# Fitting a nanobody to a helix-turn-helix regulator

How does a binder grip a surface where oily side chains sit among acids and bases? Covering the oily ones is favorable, but any charge buried along the way needs a partner to replace the water it loses. That is the problem on this helix-turn-helix transcriptional regulator from Actinomycetes, shown here as what may be a single domain.

Target: MPHASPLERALAERLGLTLRTLREERGLTQEVVAQRSDISRQHLQLLEAGIARRQSREPSNPRIGTLVALAGTLGVPVAQLVDDVFGRQAG

Starting nanobody: QVQLQESGGGLVQAGGSLTLSCAVSGLTFSTYSMGWFRQAPGKEREFVAAIYWIGGYTYYTDSVKGRFTISRDNAKNTVFLQMNSLKPEDTAVYYCAAGSRGVLAFRYFGEELEYWGQGTQVTVSS

All structures and binding outcomes here are computed predictions, not measurements. Residues are numbered sequentially along each chain, without an antibody numbering scheme. Every substitution is in the nanobody, and each variant is compared with the parent sequence, the best design so far.

## Leucine in place of Tyr52 and Val103, alanine in place of Leu104, arginine in place of Ala105

In CDR2, Tyr52 hydrogen-bonds to target Ala79, Gln80 and Asp83. In CDR3, residues 103 to 105 offer their backbone to target Asp84, and Leu104 also covers Thr21 and Leu22. What happens when all four change?

Result: Computed binding falls sharply, and no reliable pose emerges. Losing a hydroxyl and disturbing the loop around Asp84 could both matter.

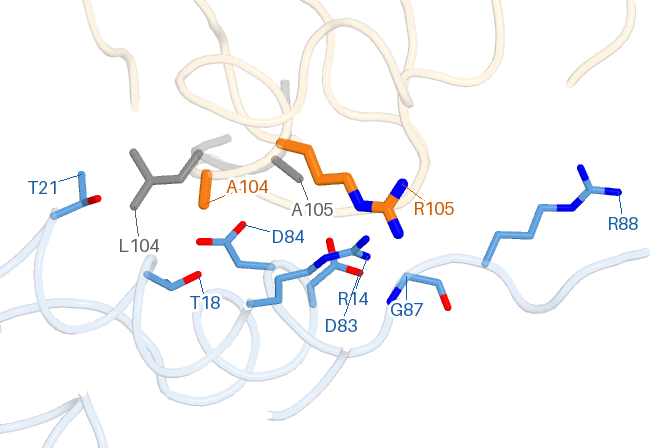
Alanine at 104 and arginine at 105 near target Thr21 and Asp84, with old side chains gray, new ones orange and target residues blue. Only one of the repeated predictions is pictured each time, with dashes for its possible hydrogen bonds; the text counts only contacts that most of the models share.

## Lysine in place of Tyr108

Tyr108, in CDR3, rests on target Leu17 and Thr21. Does lysine suit that spot?

Result: The variant is a far poorer predicted binder, with no dependable placement. A charge is probably unwelcome on this largely nonpolar patch.

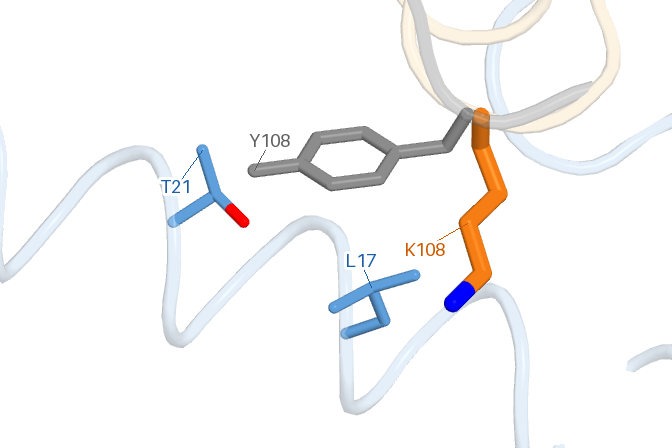
Lysine at 108, overlaid on the parent's pose, with target Leu17 and Thr21.

## Phenylalanine in place of Tyr57, leucine in place of Phe109

Tyr57 in CDR2 lies against target Pro77, and Phe109 in CDR3 against Arg14 and Leu17. How do these nonpolar replacements fare?

Result: Predicted binding weakens and the pose becomes uncertain. Either the missing hydroxyl or the missing ring could be responsible.

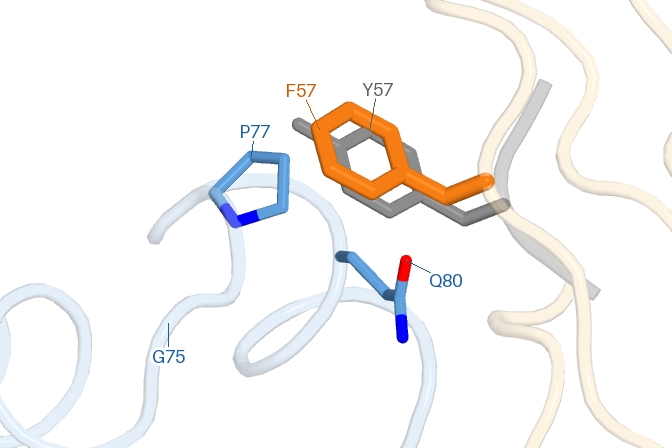
Phenylalanine at 57 with target Gly75, Pro77 and Gln80.

## Valine in place of Ala105

Ala105 bonds to target Asp84 through its backbone. What do two extra carbons do?

Result: Computed binding goes down, with no trustworthy pose. A branched side chain may crowd the backbone's approach to the acid.

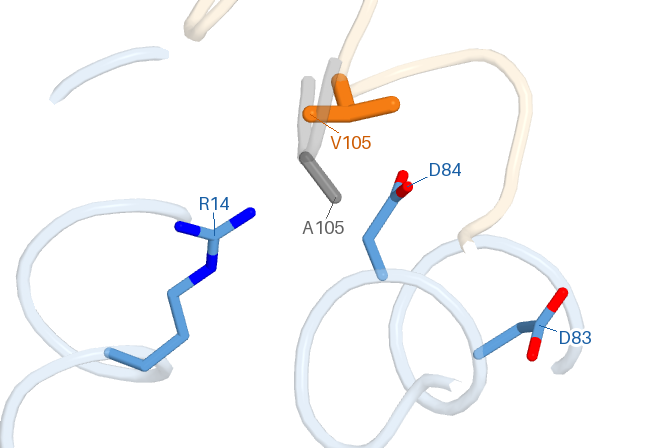
Valine at 105 with target Arg14, Asp83 and Asp84.

## Alanine in place of Arg101

Arg101, in CDR3, sits near the like charge of target Arg14, but also touches Gly87 and bonds to the backbone of Asp83 and Asp84. What does trimming it do?

Result: This variant is expected to be a weaker binder, and its position is unsettled. Lost hydrogen bonds may outweigh any relief from repulsion.

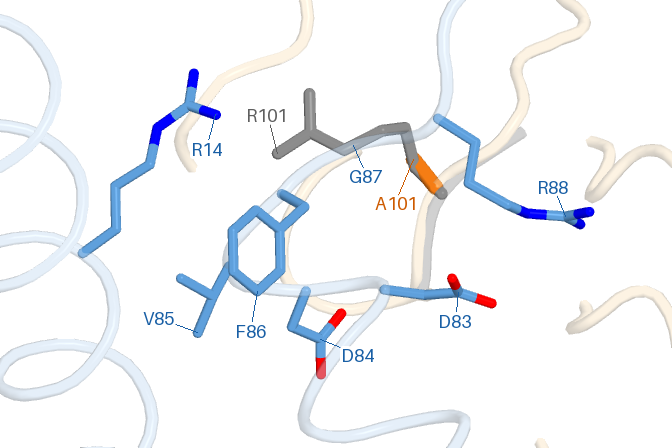
Alanine at 101 with target Arg14, Asp83, Asp84 and Gly87.

## Leucine in place of Tyr108

How does an aliphatic side chain compare with the ring on target Leu17 and Thr21?

Result: It gives a better predicted binder, which becomes the parent sequence. Leu108 touches Thr21, while the nanobody's Leu104 stops packing against target Asp84. A compact nonpolar group may fit more easily, though the contacts alone do not explain the gain.

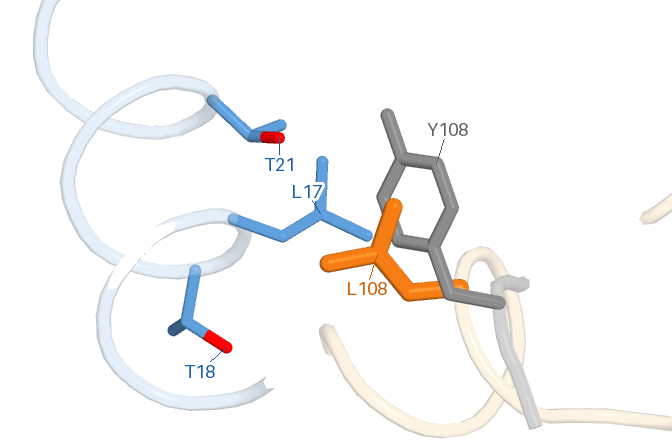
Leucine at 108 with target Leu17, Thr18 and Thr21.

## Aspartate in place of Glu112

Glu112, in CDR3, forms a salt bridge with target Arg14. Does the acid's length matter?

Result: Computed binding is about the same, so the parent keeps glutamate. Aspartate makes the same bridge, suggesting that either length serves.

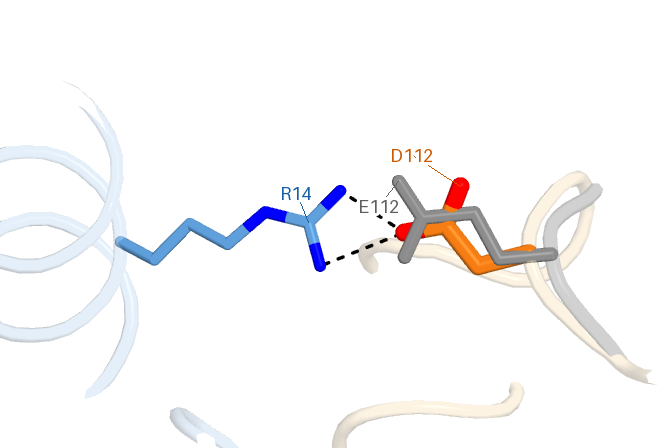
Aspartate at 112 with target Arg14.

## Tyrosine in place of Leu108, aspartate in place of Glu114

Leu108 touches target Thr21, while Glu114 in CDR3 only grazes Gln89. What follows from restoring the ring and shortening the acid?

Result: Predicted binding drops steeply, leaving no credible pose. Undoing the leucine probably contributes, but Asp114 is suspect too, as the only difference from the starting design.

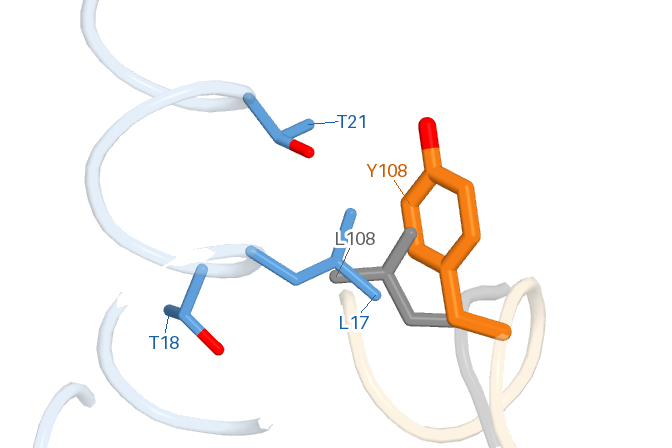
Tyrosine at 108 with target Leu17, Thr18 and Thr21.

## Leucine in place of Ala105, phenylalanine in place of Arg107, histidine in place of Leu108, isoleucine in place of Glu112

Ala105 meets target Asp84 and Leu108 meets Thr21. Arg107 and Glu112 form salt bridges with target Glu25 and Arg14, respectively. How does a less charged CDR3 fare?

Result: It is expected to bind much more weakly and cannot be placed reliably. Removing both bridges is a plausible cause, as is bulk at 105.

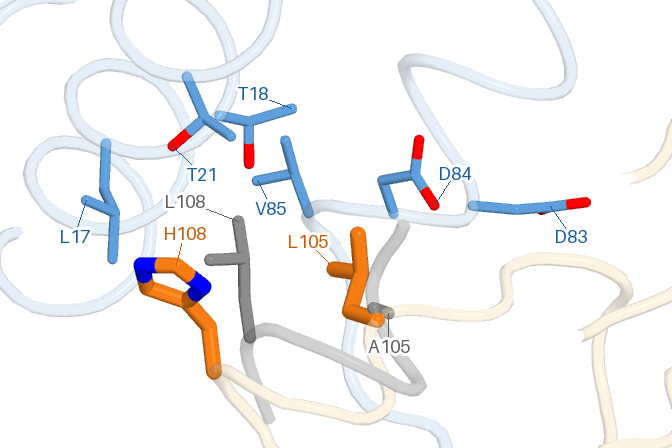
Leucine at 105 and histidine at 108, overlaid on the parent's pose, with target Leu17, Thr21 and Asp84.

## Asparagine in place of Tyr57, proline in place of Arg101, tryptophan in place of Phe109, aspartate in place of Glu112

Tyr57 covers target Pro77, Arg101 bonds to the Asp83 and Asp84 backbone, and Phe109 and Glu112 both meet Arg14. What is their combined effect?

Result: Computed binding goes far down, with no clear pose. Asp112 was neutral alone, so suspicion falls on the others, including a proline that could constrain the loop.

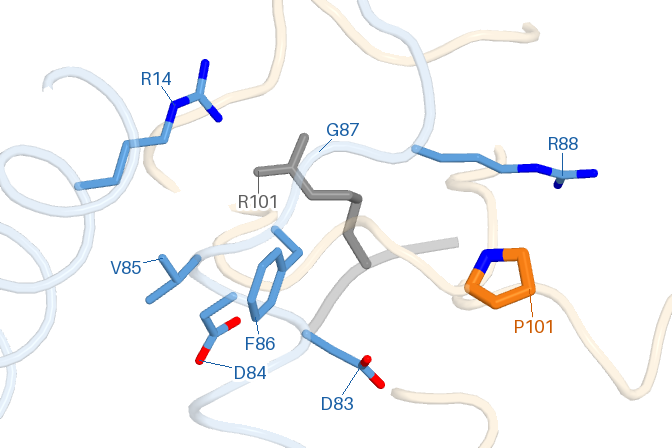
Proline at 101, overlaid on the parent's pose, with target Asp83, Asp84 and Gly87.

## Lysine in place of Tyr32, tryptophan in place of Tyr52, serine in place of Leu104, isoleucine in place of Ala105

Tyr32 in CDR1 brushes target Arg88, and Tyr52 bonds to Asp83. Leu104 covers target Thr18, Thr21 and Leu22, and joins Ala105 in holding Asp84. How does this reshaping turn out?

Result: The variant is a much poorer predicted binder, without a convincing pose. Branching at 105 echoes the valine variant, but no single substitution can be blamed.

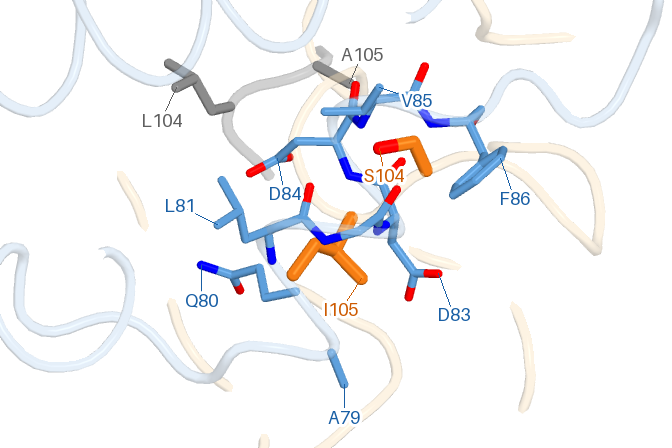
Serine at 104 and isoleucine at 105, overlaid on the parent's pose, with target Gln80, Asp83 and Asp84.

## Arginine in place of Trp53, serine in place of Arg101, threonine in place of Leu104, glycine in place of Glu111

Trp53 in CDR2 now hardly reaches target Asp83. Arg101 lies near target Arg14, Leu104 covers the patch around Leu22, and Glu111 has no steady partner. What does this redistribution of charge do?

Result: Computed binding goes up, and all four substitutions enter the parent sequence. Arg53 forms a salt bridge with target Asp83. Ser101 keeps contact with Gly87, shedding both the nearby like charge and arginine's hydrogen bonds. Thr104 touches target Thr18 and Leu22 while its side chain bonds to Gln80 and Asp84, and Gly111 stays unengaged. Better polar pairing is a likely reason, though the credit cannot be divided.

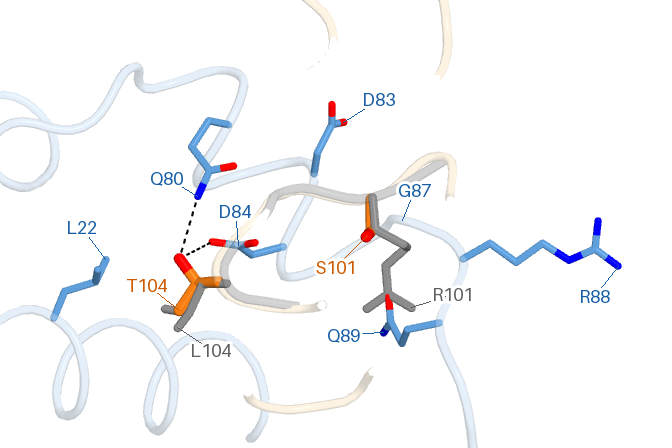
Threonine at 104 and serine at 101 with target Leu22, Gln80, Asp84 and Gly87.

## Lysine in place of Tyr57

Tyr57 now spreads across target Val76, Pro77 and Gln80. Can a flexible, charged chain do that job?

Result: Predicted binding is far weaker, and no firm pose is found. This surface probably prefers a broad, uncharged ring.

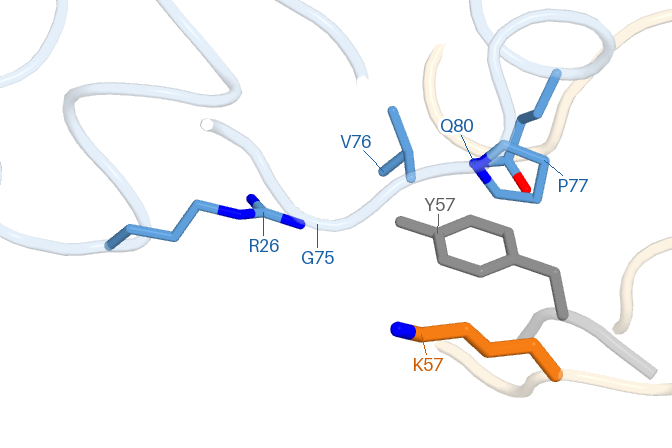
Lysine at 57 with target Arg26, Val76, Pro77 and Gln80.

## Arginine in place of Ser101, serine in place of Phe109

Ser101 touches target Gly87, and Phe109 covers Arg14 and Leu17. What if one grows as the other shrinks?

Result: A poorer predicted binder emerges. Arg101 bonds to the target's Asp84 backbone but again approaches Arg14, and Ser109 makes no steady contact. Repulsion and lost packing may outweigh new hydrogen bonds, including one from Tyr32 to target Arg88.

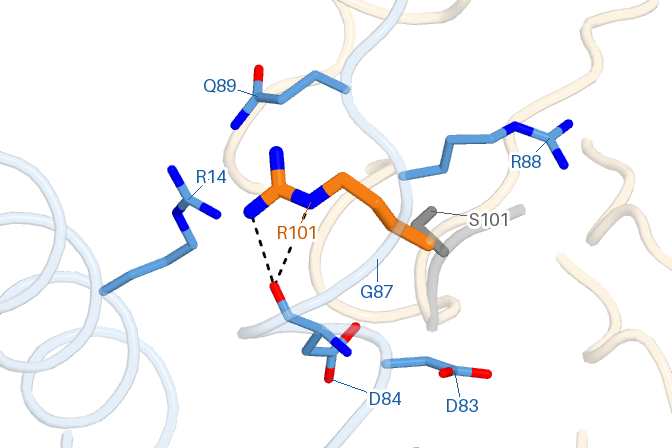
Arginine at 101 with target Arg14, Asp84 and Gly87.

## Threonine in place of Ser101, serine in place of Gly110

Ser101 rests on target Gly87, while Gly110 in CDR3 has no lasting contact. What does slightly enlarging each do?

Result: The variant is expected to be a stronger binder and takes over as the parent sequence. Thr101 adds a hydrogen bond to the target's Asp83 backbone, and Glu114 settles against target Gln89. Threonine may restore bonding without arginine's charge, although Ser110, still unengaged, could help by shaping the loop.

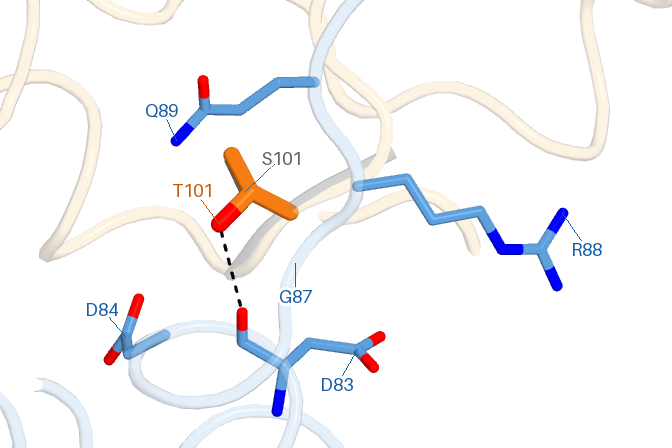
Threonine at 101 with target Asp83, Asp84 and Gly87.

## Aspartate in place of Tyr57, asparagine in place of Ala105

Tyr57 covers target Val76, Pro77 and Gln80, and Ala105 nestles against Asp84. How do polar side chains fare here?

Result: Computed binding goes down sharply. Asn105 keeps hold of target Asp84 and adds a bond to Arg14, but Asp57 only skims Pro77 and Gln80. Tyr59 and Thr104 lose their bonds to target Glu25 and Gln80, respectively. Losing the ring is a likely cause, though asparagine may share the blame.

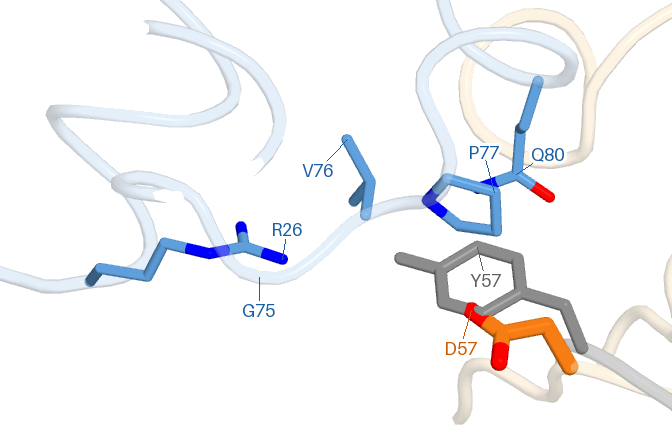
Aspartate at 57 with target Val76, Pro77 and Gln80.

## What this target asks of a binder

The best design carries Arg53, Thr101, Thr104, Leu108, Ser110 and Gly111. It is a far better predicted binder than the starting nanobody, with a confidently modelled interface.

Final nanobody: QVQLQESGGGLVQAGGSLTLSCAVSGLTFSTYSMGWFRQAPGKEREFVAAIYRIGGYTYYTDSVKGRFTISRDNAKNTVFLQMNSLKPEDTAVYYCAAGSTGVTAFRLFSGELEYWGQGTQVTVSS

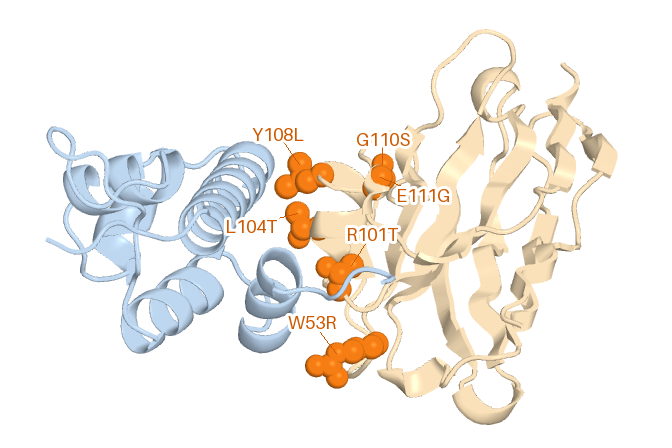
The final complex, with the target pale blue, the nanobody pale orange and substituted side chains as orange spheres.

The predictions favor a CDR3 whose residues 101 to 105 wrap target Asp83 and Asp84 in hydrogen bonds, many from the backbone. Threonine suits 101 and 104, although both arrived with other substitutions, and alanine suits 105.

Around that center, the favored design pairs charges: Arg53 with target Asp83, Arg107 with target Glu25, and an acid at 112 with target Arg14. Tyr52 and Tyr59 add hydrogen bonds to target Asp83 and Glu25. Tyr57 covers the target's Pro77 patch, while Leu108 and Phe109 cover the helix around Leu17.

The predictions argue against lysine at 57 or 108, branched bulk at 105 and alanine at 101. Less certainly, they also discourage removing the ring at 109 or the salt bridges.